# Nanobody substitutions against a Rhodobacterales dihydrodipicolinate reductase

The starting design is a nanobody that lays its CDR3 across the strands of dihydrodipicolinate reductase from Rhodobacterales, with CDR1, CDR2 and framework residues meeting nearby loops and strands.

Target: MKLSGFLKALAVGITLTVPAMAQQVGRITSEEVFRAYALNRLWLADGGQVEIFADGRLRADWGGRILNAQWQWDAQRQMMCREGDFDGAARPYECQIISLTETGMSISRFEGRGPTFRFVEAVE

Starting nanobody: DVQLVESGGGLVQAGGSLGLSCAASGTTISNEYMGWYRQAPGKQREMVATSKPDGSTDYADSAKGRFTISRDNAKNTVYLQMNSLKPEDTAVYYCNYYSARGSFWLNDYWGQGTQVTVSS

Here is the predicted structure of the unmutated complex.
């Protein structure tokens, strides 16, 4: 395979780039985008934080109260779904709409029919 | 602290109607999210109807046109009127309260449930 042939074919400006997922606001509709954007980040909201792990764990801490959950992506619903325990109380399986915002991420509970919560990434 | 008590469940024939009630205590339901969920044996809990703080309502496709959620803020109670019931509506029905007044996305409360059984 010749790299020089690839560059010559780009006279019209065709480039191979990784999708710029963090620049595109809106609902996350695929597991690929969800994994690329939401994992390996600490998400902050007023009074709490959330981490979503590649191994299927989700952990939230709200004032010392801990959610320990398992998550999965539901491709038919285009939603992240989770089930777990919050501070000793069972939290039933629930699917949620995940969206990219200009400042981070939002979660809309109850399949998007409940309240929407905003998170910012703890980058700095 | 917050308590939700469902009532009104029972056995009803297909095509019949049933009204469920959920009395809340330890909080005021005005301007909060209230909802009805159901869980059939061996299935995951699913949303049926939601009453939002702005007064709007939303329904699962399986409930649209047959079920009506309403609330009486003076009685601190939310209702689910179920018409044209089908055997597939057989489930435990749970009332749900979600406080919109905090930034806490895990601030949901659930009742103990009431059984609805629809015979063919």
């Amino acid at each position: 395979m010749k790299l020089s042939g690839f560059l010559k074919a780009l006279a019209v400006g065709i480039t191979l780039t990784v999708p710029a997922m963090a620049q595109q606001v809106g609902r996350i509709t695929s597991e690929e985008v969800f994994r690329a954007y939401a994992l390996n980040r600490l998400w902050l909201a007023d009074g709490g934080q959330v981490e979503i792990f590649a191994d299927g764990r989700l952990r939230a801490d709200w004032g010392g109260r801990i959610l320990n959950a398992q998550w999965q992506w539901d491709a038919q619903r285009q939603m992240m779904c989770r089930e777990g325990d919050f501070d000793g109380a069972a939290r039933p399986y629930e699917c949620q709409i995940i969206s990219l915002t200009e400042t981070g991420m939002s979660i809309s509970r109850f399949e998007g029919r409940g309240p929407t919560f905003r998170f910012v990434e703890a980058v700095e | 602290d917050v308590q939700l008590v469902e009532s009104g469940g029972g056995l009803v024939q297909a095509g019949g109607s049933l009204g469920l009630s959920c009395a809340a205590s330890g909080t005021t339901i005005s301007n909060e999210y209230m909802g009805w969920y159901r869980q059939a044996p061996g299935k995951q809990r699913e949303m049926v109807a939601t009453s939002k703080p702005d007064g709007s309502t939303d329904y699962a496709d399986s409930a649209k046109g047959r079920f009506t959620i309403s609330r009486d803020n003076a009685k601190n109670t939310v209702y689910l009127q179920m018409n044209s019931l089908k055997p597939e509506d057989t489930a435990v029905y749970y009332c749900n309260y979600y406080s919109a007044r905090g930034s806490f996305w895990l601030n949901d409360y659930w009742g103990q449930g009431t059984q609805v059984t629809v015979s063919s």

Numbering is sequential along each chain, not by an antibody scheme. All structures, and all verdicts on whether binding rises, falls or holds, come from computation rather than measurement. Each candidate makes substitutions in the template, the best nanobody so far, and is compared with it.

## 1. p.Gly102Gln and p.Phe104Leu

In CDR3, Gly102 grazes target Phe117, while Phe104 rests on target Trp62 and Phe86. Predicted affinity holds steady, and the template stays. Gln102 reaches target Phe117 and hydrogen-bonds to target Arg118's backbone, but Leu104 only brushes target Trp62, so the changes may cancel.

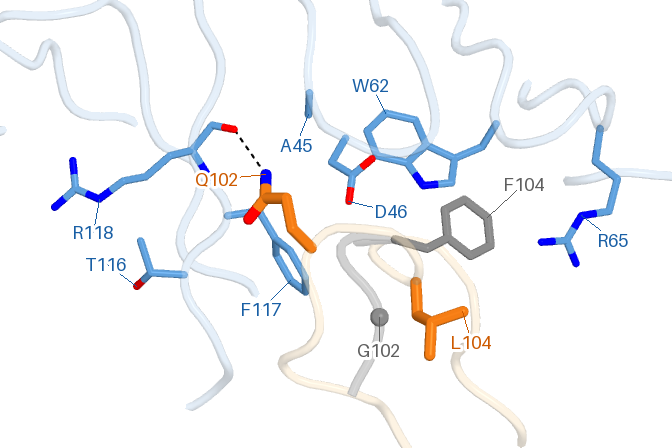
p.Phe104Leu and p.Gly102Gln near target Trp62, Phe117 and Arg118, with old side chains gray, new ones orange and target residues blue. Throughout, dashed lines are the polar contacts of just the one model drawn; a bond that most other predictions lack is treated as absent in the text.

## 2. p.Lys52Leu

Lys52 in CDR2 lies against target Arg113. The candidate is predicted to bind about as well and is not kept. Leucine hardly reaches the arginine, suggesting that this contact contributes little.

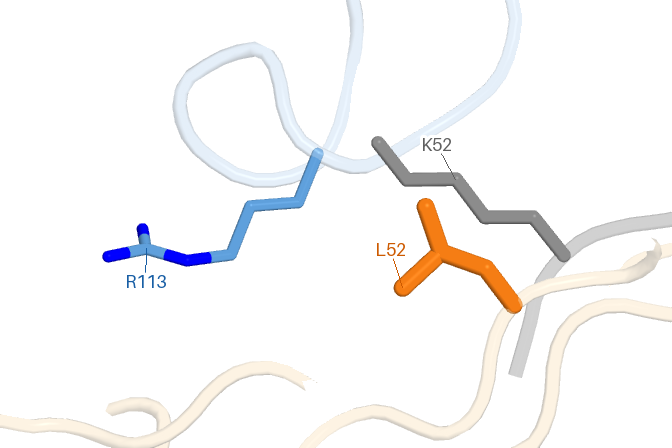
p.Lys52Leu beside target Arg113.

## 3. p.Tyr59Glu

Tyr59 in CDR2 only skims target Arg113. Predicted affinity is essentially unchanged, leaving the template in place. Glutamate remains just as peripheral and forms no salt bridge.

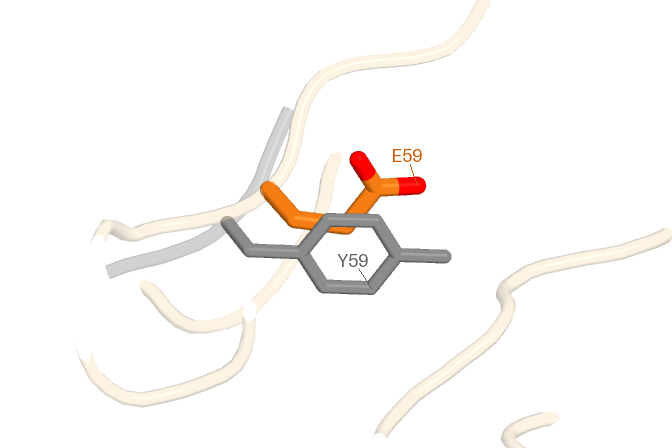
p.Tyr59Glu, with no target residue close enough to draw.

## 4. p.Leu106Phe

Leu106 in CDR3 touches target Leu67 and Phe86, and its backbone hydrogen-bonds to target Arg91. The result is a large predicted gain, making this the template. Phenylalanine keeps those contacts and adds target Ala60, Trp62, Arg65 and Ile66, probably filling a mostly hydrophobic patch that leucine underfills. Binder Tyr37 also gains a hydrogen bond to target Glu94.

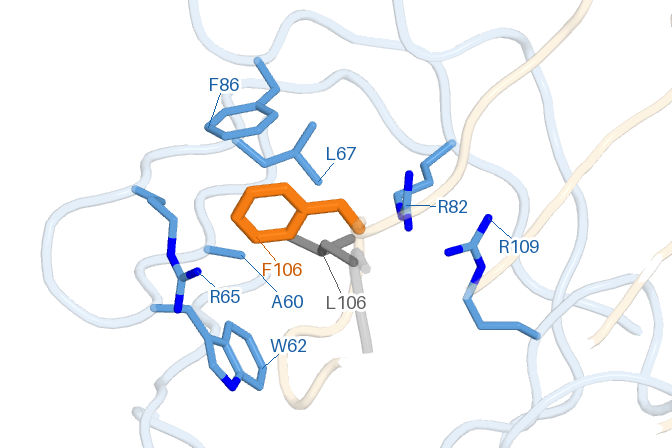
p.Leu106Phe among target Ala60, Trp62, Arg65, Leu67 and Phe86.

## 5. p.Asp58Tyr and p.Phe104Lys

Asp58 in CDR2 forms a salt bridge with target Arg113, and Phe104 now contacts target Trp62, Arg65 and Phe86. Predicted affinity falls sharply, so the pair is dropped. Tyr58 touches the arginine without pairing charges, and Lys104 retains only target Trp62. Lost ring contacts and a positive charge near target Arg65 could both hurt, though neither substitution is isolated.

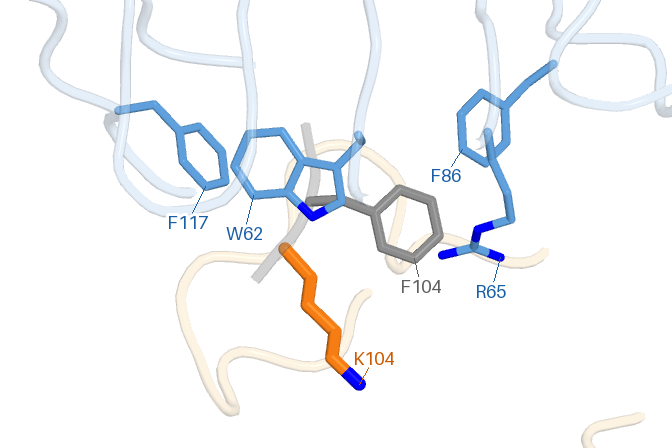
p.Phe104Lys near target Trp62, Arg65 and Phe86.

## 6. p.Phe104Tyr and p.Phe106Pro

Both phenylalanines sit against target Trp62, Arg65 and Phe86. This candidate is predicted to bind far worse and is discarded. No reliable placement emerges, so its contacts are unknown. Proline removes a ring and a backbone hydrogen-bond donor, plausibly a greater disruption than tyrosine's added hydroxyl.

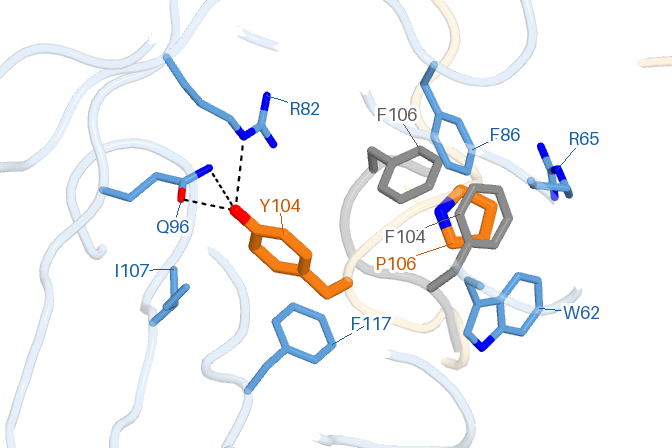
p.Phe104Tyr and p.Phe106Pro near target Trp62, Arg65 and Phe86.

## 7. p.Tyr33His and p.Lys52Tyr

Tyr33 in CDR1 covers target Gly114 and Pro115, while Lys52 meets target Arg113. A large predicted loss leaves the template standing. The binding position becomes uncertain. Histidine may cover the proline less well, or tyrosine may crowd a site that tolerates leucine.

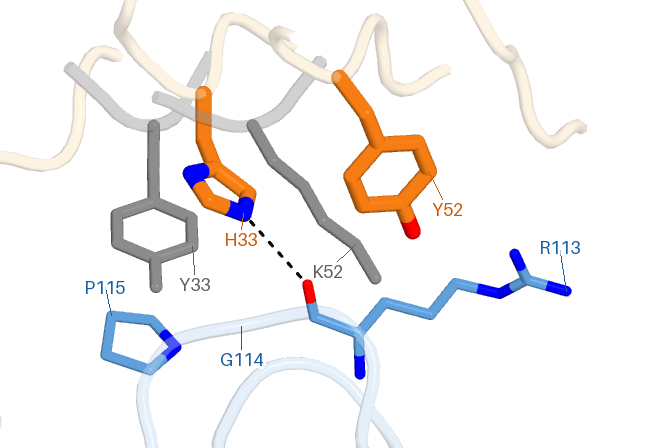
p.Tyr33His and p.Lys52Tyr beside target Arg113, Gly114 and Pro115.

## 8. p.Ser103Tyr and p.Asp108Tyr

In CDR3, Ser103 makes a backbone hydrogen bond to target Trp62, and Asp108 forms salt bridges with target Arg91 and Arg109. Predicted affinity falls steeply, and neither substitution is kept. The complex cannot be modelled with confidence. Tyrosine cannot replace aspartate's charge, a likely cost, although added bulk at either position could also matter.

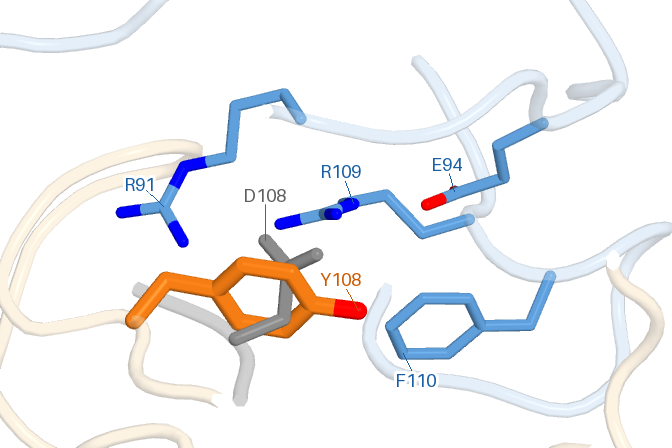
p.Asp108Tyr near target Arg91, Glu94 and Arg109.

## 9. p.Asp58Thr and p.Phe104Asn

Asp58 pairs with target Arg113, and Phe104 leans on target Trp62, Arg65 and Phe86. The pair is predicted to bind much worse and is set aside. Without a trustworthy structure the cause is uncertain, but small, polar asparagine seems poorly suited to those aromatic neighbors.

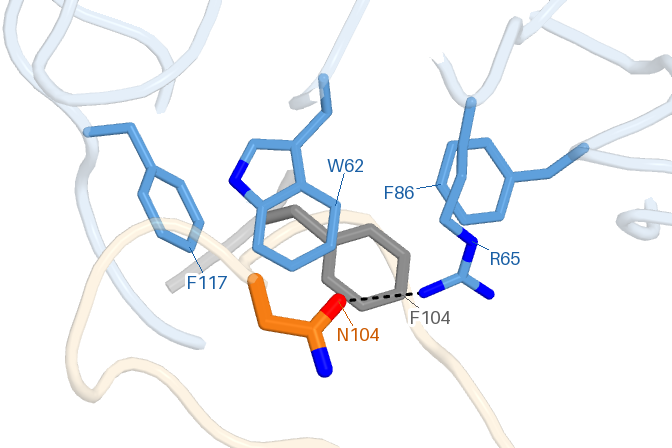
p.Phe104Asn near target Trp62, Arg65 and Phe86.

## 10. p.Tyr98Phe

Tyr98 in CDR3 nestles against target Phe110, Pro115 and Phe117. Removing its hydroxyl brings a predicted loss, so the template stays. The ring keeps the same partners, while binder Phe106 loses target Arg65 and Ile66. CDR3 may shift subtly, but the local contacts offer no explanation.

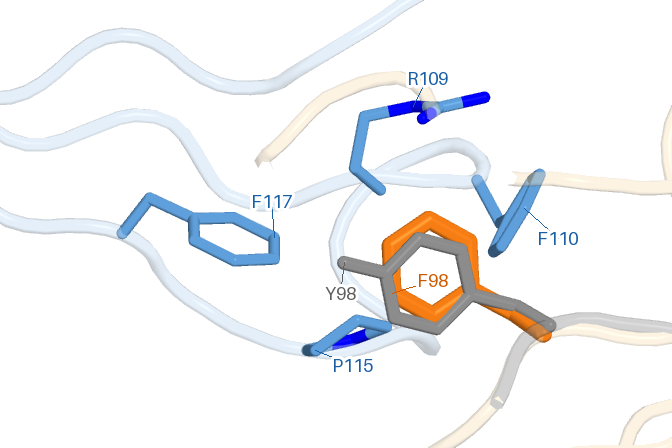
p.Tyr98Phe against target Phe110, Pro115 and Phe117.

## 11. p.Trp105Gly and p.Phe106Val

Trp105 in CDR3 sits among target residues including Val50, Trp62, Met80, Ile107 and Phe117, and hydrogen-bonds to target Gln96. Phe106 covers the adjoining patch around target Leu67. The predicted loss is large, and the candidate is dropped. It finds no dependable binding position, presumably because shrinking both side chains empties the interface's hydrophobic core.

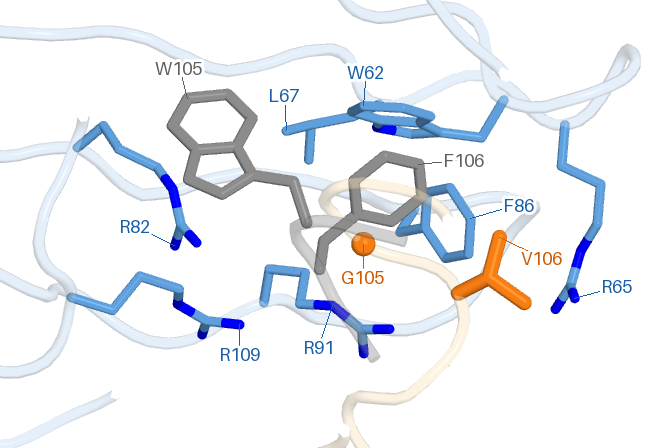
p.Trp105Gly and p.Phe106Val near target Trp62, Leu67, Phe86 and Arg109.

## 12. p.Asp58Gly and p.Asn107Asp

Asp58 holds its salt bridge to target Arg113, whereas Asn107 in CDR3 has no consistent partner. The candidate is predicted to bind better and becomes the template. Gly58 only grazes target Arg113, so that bridge appears dispensable. Asp107 lies marginally within reach of target Arg91 and may add electrostatic attraction, but the contacts cannot assign credit.

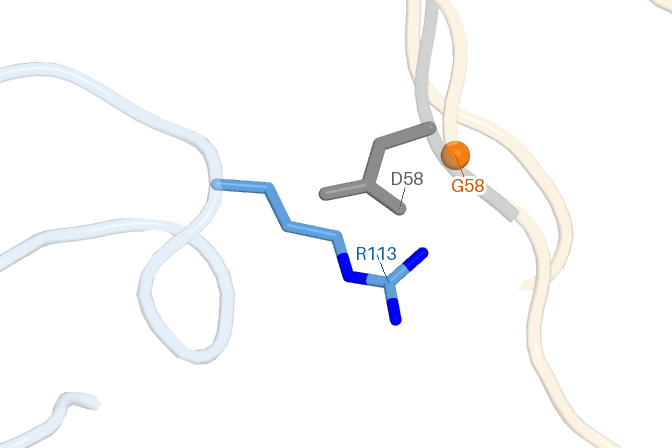
p.Asp58Gly beside target Arg113.

## 13. p.Tyr59Asp and p.Tyr98Phe

Tyr59 now makes a backbone hydrogen bond to target Arg113, and Tyr98 touches target Phe110, Pro115 and Phe117. Predicted affinity rises, and both substitutions enter the template. Those contacts persist, while binder Gly58 and Trp105 gain backbone hydrogen bonds to target Arg113 and Arg82, respectively. Since p.Tyr98Phe alone was unfavorable in candidate 10, either Asp59 supplies the benefit or the ring's effect depends on the surrounding sequence.

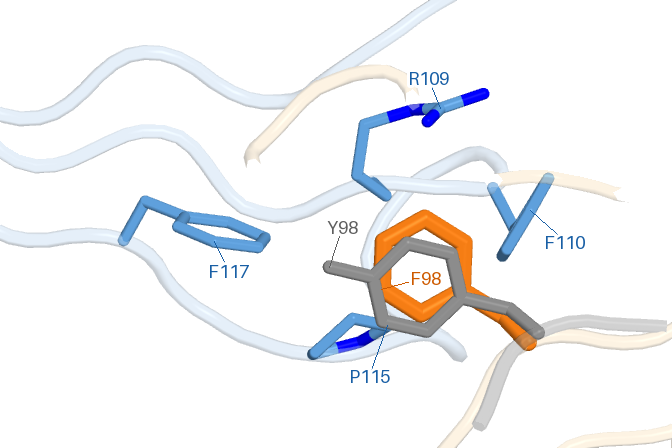
p.Tyr98Phe amid target Arg109, Phe110, Pro115 and Phe117.

## 14. p.Phe98Tyr and p.Phe106Gly

Phe98 meets target Phe110, Pro115 and Phe117, while Phe106 spans the patch from target Ala60 to Phe86. Predicted affinity falls a long way, and the template is retained. Tyr98 keeps the ring's contacts, but Gly106 merely skims target Phe86 and Arg91, making the vacated patch the likelier cause. Binder Asp108 also ends up near the like-charged target Glu94.

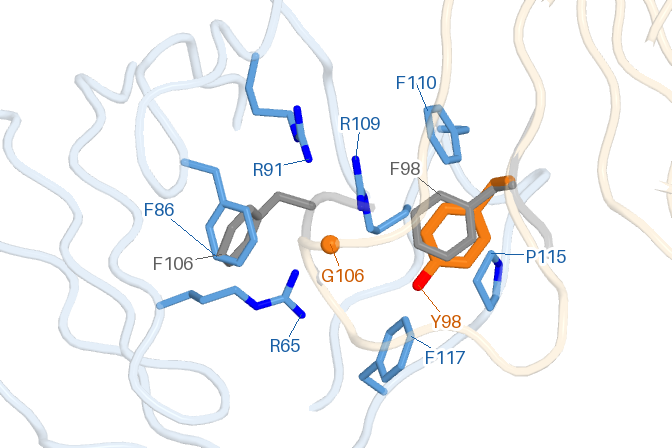
p.Phe106Gly and p.Phe98Tyr, with the old binder overlaid on the new pose, near target Phe86, Arg91, Phe110 and Phe117.

## 15. p.Gly58Tyr and p.Phe104Glu

Gly58 hydrogen-bonds through its backbone to target Arg113, and Phe104 contacts target Trp62, Arg65 and Phe86. The candidate is predicted to bind far worse and is not adopted. Glu104 gains a salt bridge with target Arg65 but loses target Phe86. Tyr58 touches target Arg113, yet the backbone bonds from binder positions 58 and 59 disappear. The new bridge apparently cannot offset these combined losses.

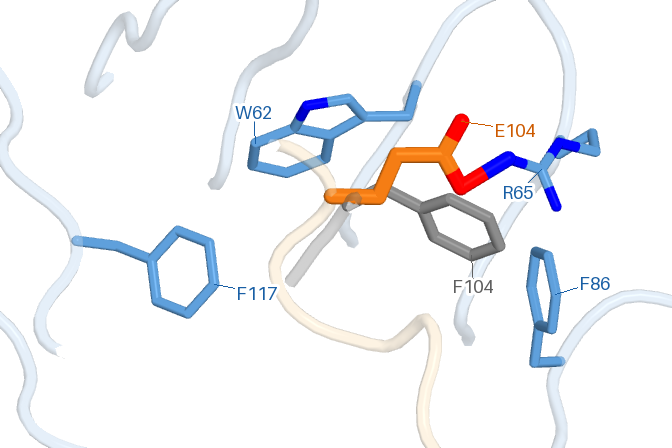
p.Phe104Glu near target Trp62, Arg65 and Phe86.

## What the predictions favor

Candidate 13 is the best overall, carrying p.Asp58Gly, p.Tyr59Asp, p.Tyr98Phe, p.Leu106Phe and p.Asn107Asp. It is predicted to bind far better than the starting design, with a confidently modelled interface.

Final nanobody: DVQLVESGGGLVQAGGSLGLSCAASGTTISNEYMGWYRQAPGKQREMVATSKPDGSTGDADSAKGRFTISRDNAKNTVYLQMNSLKPEDTAVYYCNYFSARGSFWFDDYWGQGTQVTVSS

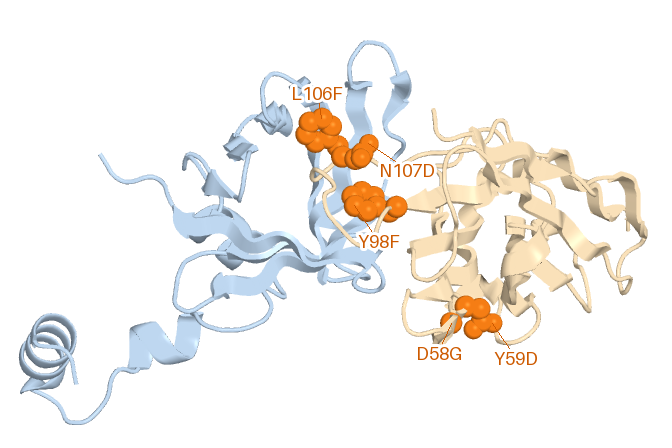
The final complex, with the target pale blue, the binder pale orange and side chains that differ from the start as orange spheres.

The predictions favor a large hydrophobic CDR3 surface around target Trp62, Leu67 and Phe86. Binder Phe106 has the clearest support, beside the extensively contacting Trp105. Binder position 104 appears to suit phenylalanine, or leucine when accompanied by Gln102, and position 98 holds an aromatic ring against target Phe110, Pro115 and Phe117.

Around this core, the favored design keeps binder Asp108 paired with target Arg91 and Arg109, and Tyr33 on target Pro115. It adds acidic side chains at 59 and 107 and meets target Arg113 through backbone bonds at Gly58 and Asp59.

The predictions argue against shrinking binder positions 105 and 106, putting charged or small polar residues at 104, and placing tyrosine at 58 or 108. All these warnings come from paired substitutions, so the individual costs remain uncertain.